Substitutions in a minibinder against ADP-ribose pyrophosphatase

The binder covers a surface of ADP-ribose pyrophosphatase where an exposed β-strand edge runs beside a helix. The strand offers backbone hydrogen bonds, nonpolar side chains line the space between strand and helix, and charged residues lie around the rim. All structures and binding outcomes described here are computed, and none has been tested by experiment.

Target sequence: MYITDEMLKGVEKKYGSPKVIELAYEVDEDEFKIMKYSMRNNRAHDVTFIIEKDEEIAVIRKSSHPPGVYRIPSGGVELGEEFDAGLKREACEETGLRVEILRYLLRIEACFTSNSQHQRWRSYILRTRWVSGEIEPRDRKEIEEARWVTLDDLCGRIRTKMLESTSGGLHYRVALTDAAIDELLKSREKV

Starting binder, 76 residues: MPEPEIVRYLTPASPEDEAEALEAAREAAEALARGELPRFGSPGRGRPMVLVSREPDGTTLMIITRRGQTIFVRVR

Folding the sequences together gives this model.
């Protein structure tokens, strides 16, 4: 099991309890097959992280996505890996950055369906801040580019570009990002 | 019975966008009352994506996304 209930209790103790969101989302058969094929070792989760530096947010472009599509970085925790370590490893791999986790914003309990089949998936979304490093992906096989953008860009042109695709996965990412931004703005408010 | 209430927009919405969001929220609420998650399709199917969150005050927040519009709706 990649992420246990015990691990999540630890994350919640350190970084707060998330808003929990449920979603059932129908995808076409080809997308469902691609999703199932990509689930190496039965991994059915992602850890998605907003990296803030000043008033900017890190985004990446994957080689597997349509040209010009950017999104906030996301990866998986490996078997036997601690949650914090997995997030920080993925941040370094995808953006070259060292980050500090600030808050656990969101957990999405998704059920992707196609005809009579279904696959459950969890997205864990965390707020982080840049500590050091220049933005540049280390995993050049999968990541074409990493860059800083404004929140306005993320909510505007970047979001629009994802919606222009016919990819159900990218539309899921838009919904995830919209929900994550709502929580981010609440998290930015003073204590 | 409390009616669904729009509580936030990501972008300005037309009356039609508001009506569609409220209708999606009612449909989602009916599915939840049957013990089901609302089912919504891929981009080419024309239906909104509805995310459901149970709020601390016992209400349900629905985040409804369609055609570049995201509207937050609260229901009982």
């Amino acid at each position: 099991m990649y992420i246990t209930d015990e691990m999540l209790k630890g994350v919640e103790k350190k970084y707060g309890s998330p808003k929990v969101i449920e979603l059932a989302y129908e995808v076409d058969e080809d997308e469902f097959k691609i999703m199932k094929y990509s689930m190496r070792n039965n991994r059915a989760h992602d850890v998605t992280f907003i990296i803030e530096k000043d008033e900017e947010i890190a985004v990446i472009r994957k080689s597997s996505h349509p040209p010009g599509v950017y999104r906030i970085p996301s990866g998986g925790v490996e078997l036997g890996e601690e949650f914090d370590a997995g997030l920080k490893r993925e941040a370094c791999e995808e953006t070259g950055l060292r980050v500090e986790i600030l808050r656990y914003l969101l957990r999405i309990e998704a059920c992707f369906t196609s005809n009579s089949q279904h696959q459950r998936w969890r997205s864990y979304i965390l707020r982080t801040r840049w500590v050091s490093g220049e933005i540049e992906p280390r995993d050049r096989k999968e990541i074409e580019e990493a860059r800083w953008v404004t929140l306005d860009d993320l909510c505007g042109r970047i979001r629009t570009k994802m919606l222009e695709s016919t990819s159900g996965g990218l539309h899921y990412r838009v919904a995830l990002t919209d929900a994550a931004i709502d929580e981010l703005l609440k998290s930015r408010e003073k204590v | 019975m409390p009616e669904p209430e729009i509580v936030r927009y990501l972008t300005p919405a037309s009356p039609e966008d508001e009506a569609e969001a409220l209708e999606a929220a009612r449909e989602a609420a009916e599915a939840l009352a049957r013990g089901e998650l609302p089912r919504f399709g891929s981009p080419g199917r024309g239906r909104p994506m509805v995310l459901v969150s149970r709020e601390p005050d016992g209400t349900t927040l629905m985040i409804i996304t369609r055609r570049g519009q995201t509207i937050f709706v609260r229901v009982r």

In the starting model, binder residues F40 and S42 pair with the backbone of target E26, and binder V52 with that of target E22. Binder M49, L51 and I63 cover the nonpolar patch, while binder G68 and T70 hydrogen-bond to target R159. Binder R8 and E55 form salt bridges with target D182 and K19, respectively. Every substitution is made in the binder and judged against the parent sequence, meaning the best design at that point.

G44P places proline at a loop glycine that has no stable contact with the target. Predicted affinity is essentially unchanged, and the parent sequence stays. The proline also makes no steady contact, while binder R45 loses its packing against target E26, and binder L51 against target L23.

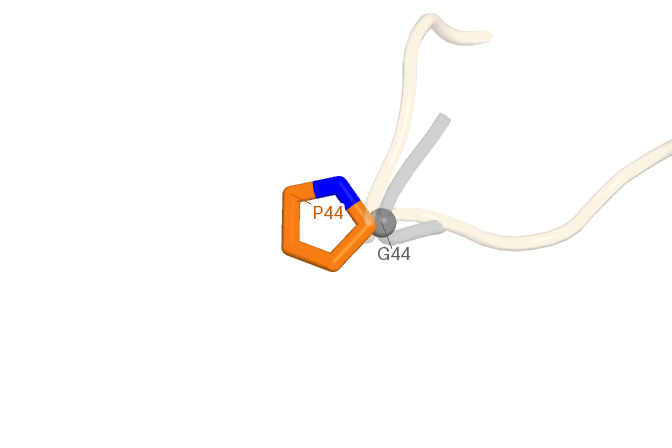
G44P, with the old side chain gray and the new one orange; target residues, blue in these close-ups, are too distant to appear here. Dashes in these pictures mark polar contacts in a single prediction; a bond that most other predictions lack is treated as absent in the text.

A19E adds a negative charge in the binder's first helix, where alanine does not engage the target. The variant comes out level with the parent sequence and is not kept. Binder P43 gains contact with target Y25, but the glutamate finds no partner, which probably explains the neutral result.

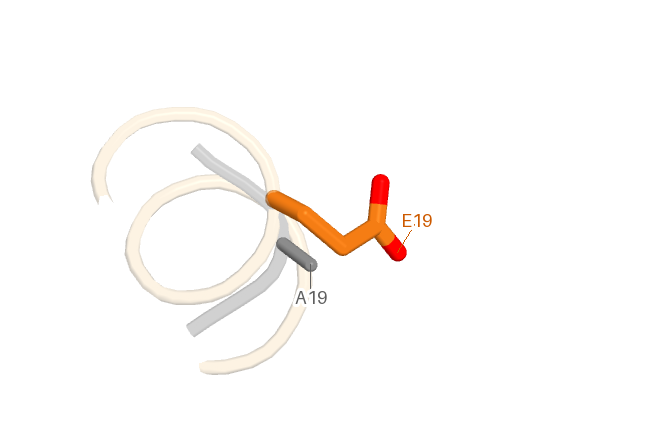
A19E, with no target residue near enough to show.

L51F enlarges a leucine in the binder's second strand that rests against target I21, L23 and A175. This substitution is expected to reduce affinity. The variant cannot be placed reliably on the target, so its contacts are unknown; a rigid ring may fit poorly between the target's strand and helix.

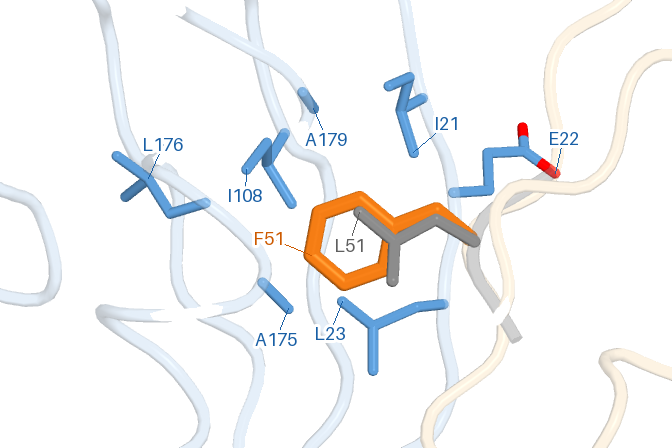
L51F among target I21, E22, L23, I108, A175, L176 and A179.

L51V shortens the same leucine, which bridges target I21, L23 and A175. The variant falls far behind in the prediction, and its bound arrangement is uncertain. Valine probably cannot reach across the patch. Together with the phenylalanine result, this suggests that the site selects for length and shape as well as hydrophobicity.

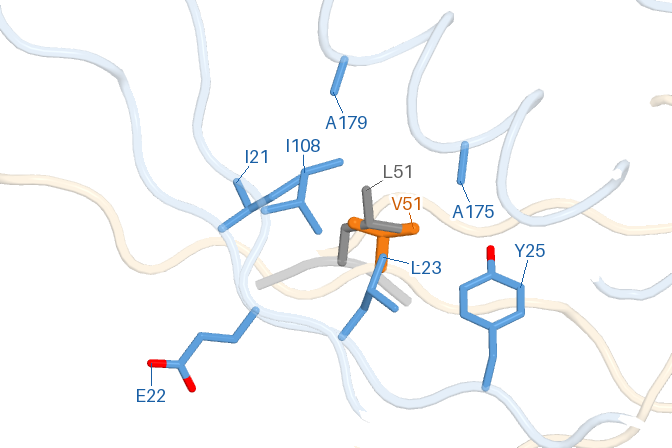
L51V with target I21, E22, L23, Y25, I108, A175 and A179.

I63V trims a carbon from a third-strand isoleucine that lies against target A179. The variant is predicted to bind more weakly, and no dependable model of the complex emerges. Because alanine projects so little from the target helix, the binder may need the longer side chain to meet it.

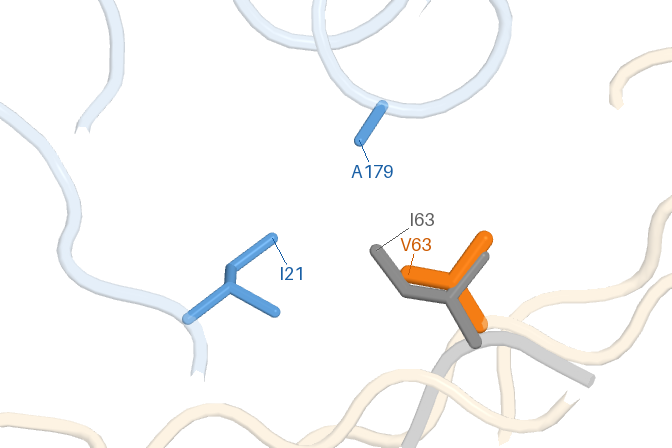
I63V beside target I21 and A179.

I63M exchanges that isoleucine, on target A179, for a longer, unbranched side chain. Expected affinity stays about the same, and isoleucine is retained. Methionine reaches target A175 and D178 as well as A179, while binder S53 stops packing against target K19. Extra reach appears tolerated, although the broader contact brings no predicted gain.

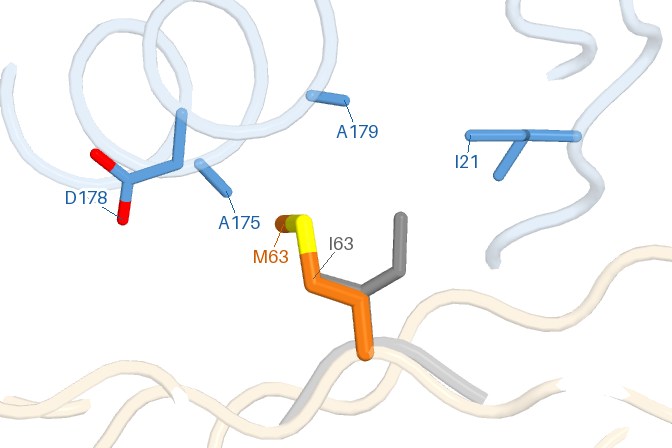
I63M beside target I21, A175, D178 and A179.

R45D reverses the charge of a loop arginine that leans on target E26 and forms a salt bridge with it. The prediction hardly moves, and the parent sequence stands. Aspartate has no steady target contact, and a hydrogen bond appears between binder T65 and target D178. The salt bridge may contribute little, as is common for exposed ion pairs, or the new bond may offset its loss.

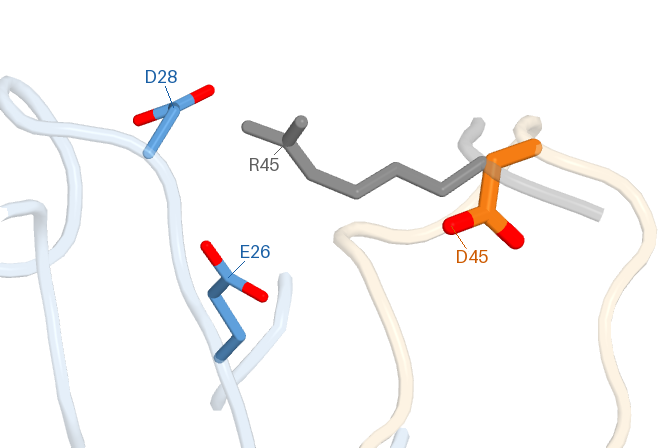
R45D near target E26 and D28.

S53E replaces a second-strand serine that touches target K19 and hydrogen-bonds to the backbone of target V20. Much weaker binding is predicted. The model gives no trustworthy placement, despite the seemingly attractive pairing of glutamate with lysine. One possible cause is that a carboxylate cannot donate a hydrogen bond and is costly to desolvate against a strand edge.

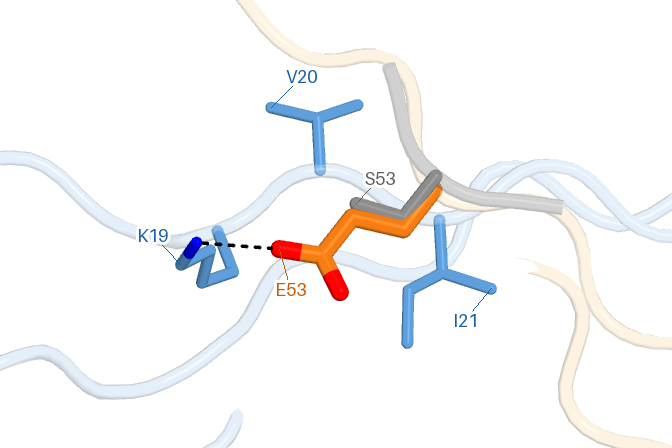
S53E beside target K19, V20 and I21.

Q69R introduces a positive charge in the fourth strand, where glutamine only grazes target R159. The substitution is expected to enhance affinity, and this variant becomes the parent sequence. Arginine likewise only grazes R159, and binder R45 loses its packing and salt bridge with target E26. These contacts do not explain the gain.

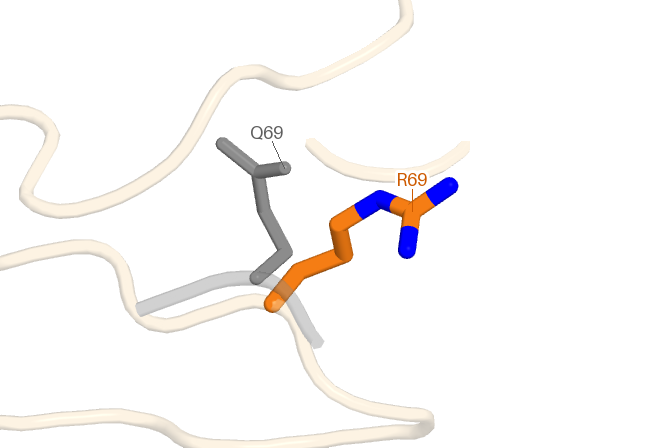
Q69R, with no target residue within drawing distance.

G44P is now made alongside the inherited Q69R, in a parent sequence whose glycine lightly touches target H171. This time the variant comes out behind in the prediction. Proline holds no steady contact, although neighbouring binder P43 meets target G168. Its restricted backbone may disfavor the loop's present conformation, which would explain why the same substitution was neutral earlier.

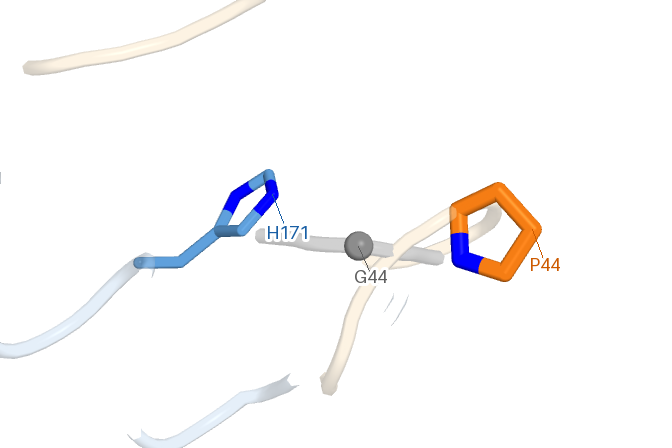
G44P near target H171.

T11Q lengthens a loop threonine that makes marginal contact with target R159. Predicted affinity drops. Glutamine brushes target C155 and R159, while binder P43 gains packing with target G168 and binder S53 a hydrogen bond to target K19. Nothing in these contacts accounts for the decline.

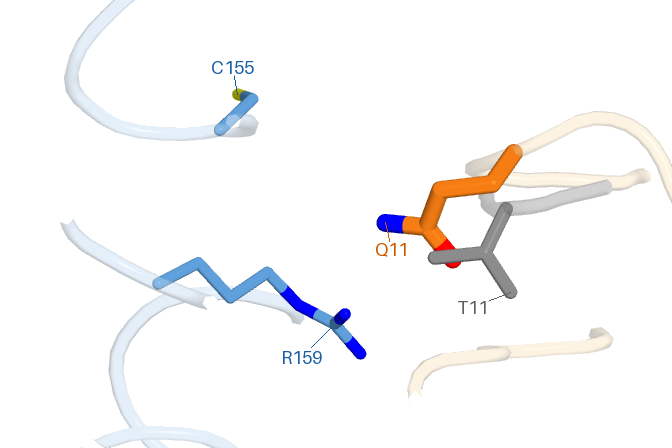
T11Q near target C155 and R159.

F40Y adds a hydroxyl to the loop phenylalanine whose backbone pairs with target E26. The variant is predicted to bind more weakly. Tyrosine lies against target L23 and Y25, and binder P43 reaches target T166, but the backbone bond at position 40 is gone and binder M49 loses target L23. Accommodating the tyrosine may pull the loop away from its strand pairing.

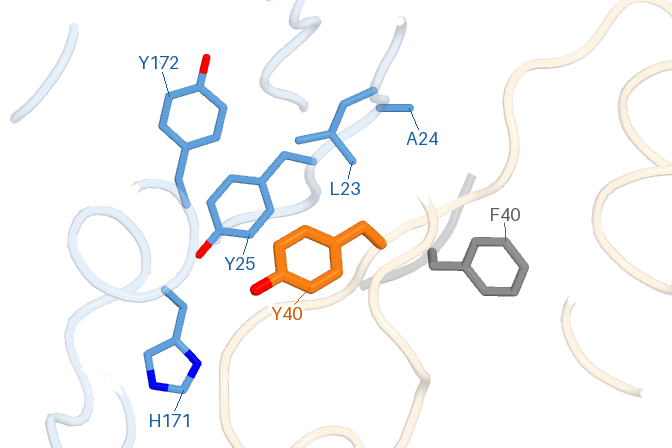
F40Y with target L23, A24, Y25, H171 and Y172.

E20D shortens a glutamate in the binder's first helix that has no persistent target contact. No appreciable change in affinity is expected, and the substitution is not carried forward. Aspartate also stays clear of the target, so a change that preserves charge here probably matters little to the interface.

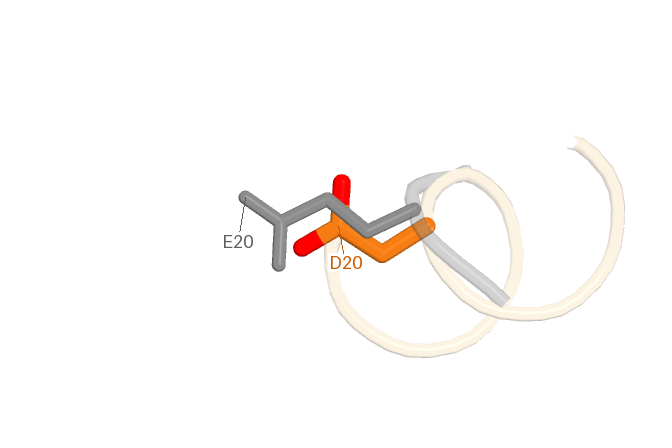
E20D, with no target residue close enough to draw.

F40I puts a β-branched side chain at the position that pairs with the backbone of target E26. A large loss of affinity is predicted, and the binder's position on the target becomes uncertain. Branching next to the backbone, or loss of the ring, may distort the loop. As tyrosine also falls behind, the loop seems to depend on phenylalanine's particular shape and nonpolar character.

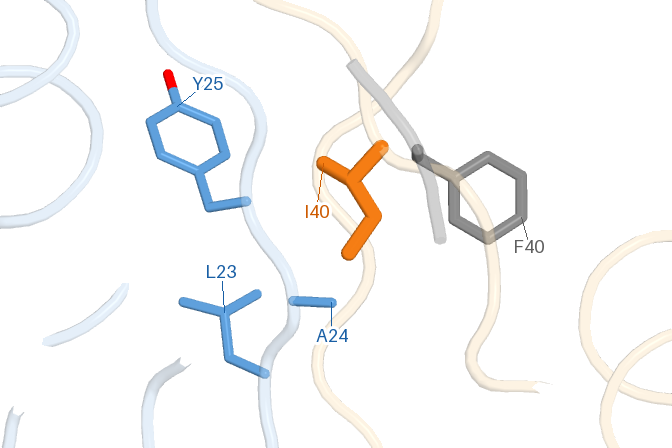
F40I beside target L23, A24 and Y25.

G44R places a long, positive side chain at the glycine that skims target H171. The variant trails the parent sequence in the prediction, even though arginine forms a salt bridge with target D28. As with proline in this parent sequence, losing glycine's backbone freedom may be the cost, and an exposed ion pair may not repay it.

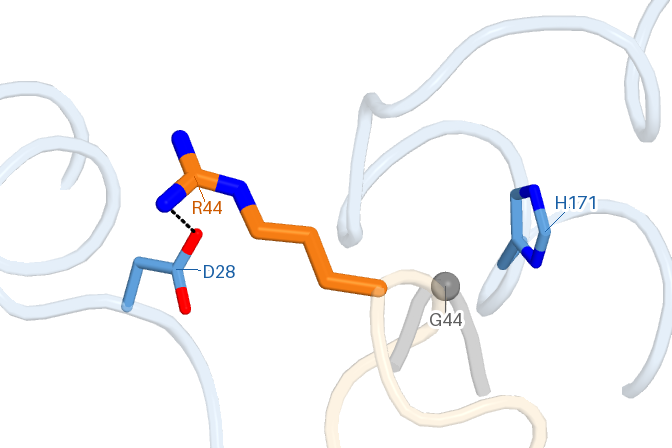
G44R with target D28 and H171.

R67S removes a charge from the loop between the third and fourth strands, where arginine has no regular contact with the target. The variant is predicted to bind much more tightly and becomes the parent sequence, retaining Q69R. Serine makes no steady contact either, but the interface changes elsewhere. Binder M62 now packs against target A175 and D178, binder S42 trades its backbone bond with target E26 for a hydrogen bond to target H171, and binder S53 loses its packing with target K19. The benefit is probably indirect: a smaller loop residue may let the third strand settle differently against the target helix.

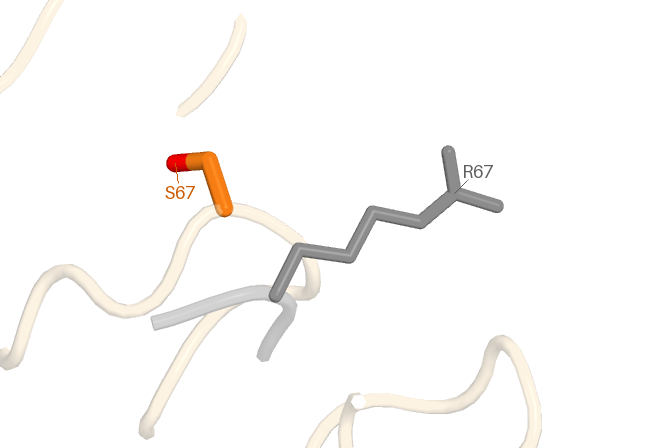
R67S, with no target residue near enough to appear.

S53H brings a ring to a serine that now only lightly touches target K19, V20 and I21. The prediction puts it about even with the parent sequence, so serine stays. Histidine packs against target K19 and I21, but binder E55 loses its salt bridge with K19, and the two effects may cancel. Tolerance of histidine hints that glutamate's problem was charge more than size, although the parent sequences differ.

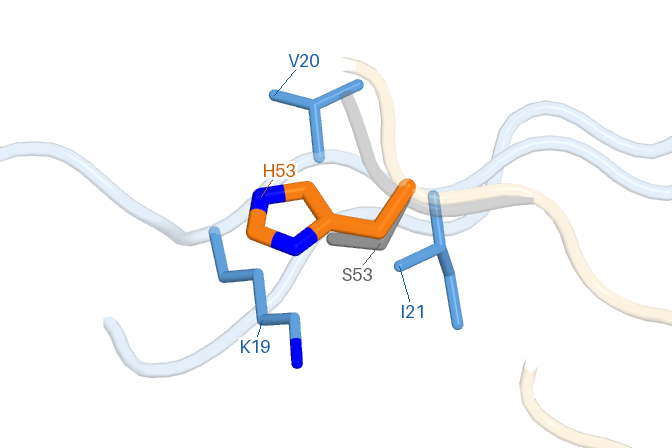
S53H beside target K19, V20 and I21.

The best design carries Q69R and R67S. It comes out far ahead of the starting binder in the prediction, and its interface is modelled with confidence.

Final sequence: MPEPEIVRYLTPASPEDEAEALEAAREAAEALARGELPRFGSPGRGRPMVLVSREPDGTTLMIITRSGRTIFVRVR

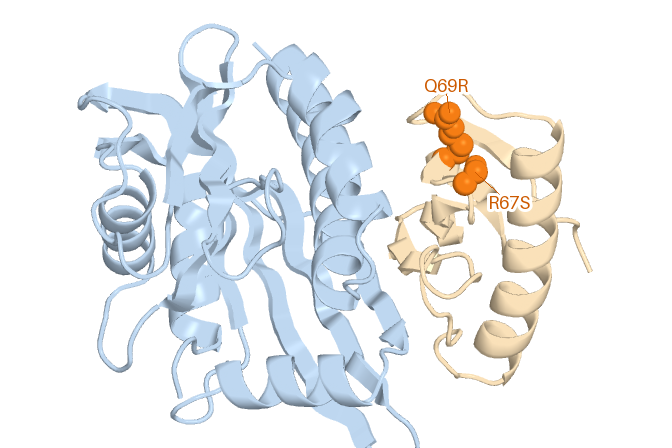
The final complex, with the target pale blue, the binder pale orange and the side chains changed by R67S and Q69R as orange spheres.

On this target, the predictions favor a binder that pairs with the exposed strand and fits the adjacent nonpolar patch closely. Binder F40 and V52 supply the backbone pairing with target E26 and E22, and phenylalanine is preferred to tyrosine or isoleucine at position 40. Leucine is preferred at binder position 51, against target I21, L23 and A175, while binder M49 covers target Y25, H171 and A175. The third strand presents sizeable aliphatic side chains to the target helix: I63 at the start, and M62 and I64 in the final model.

Around the rim, binder G68 and T70 hydrogen-bond to target R159, T70 also to target D178, and binder S42 to target H171. Binder R8, R45, R54 and E55 form salt bridges with target D182, D28, E22 and K19, respectively, although most of these rim positions were never varied. The predictions also favor serine at binder position 67 and arginine at 69, despite their scant direct contact, along with glycine at 44 once R69 is present. They disfavor phenylalanine or valine at 51, valine at 63, glutamate at 53 and glutamine at 11, and they do not reliably reward an added salt bridge or broader packing alone.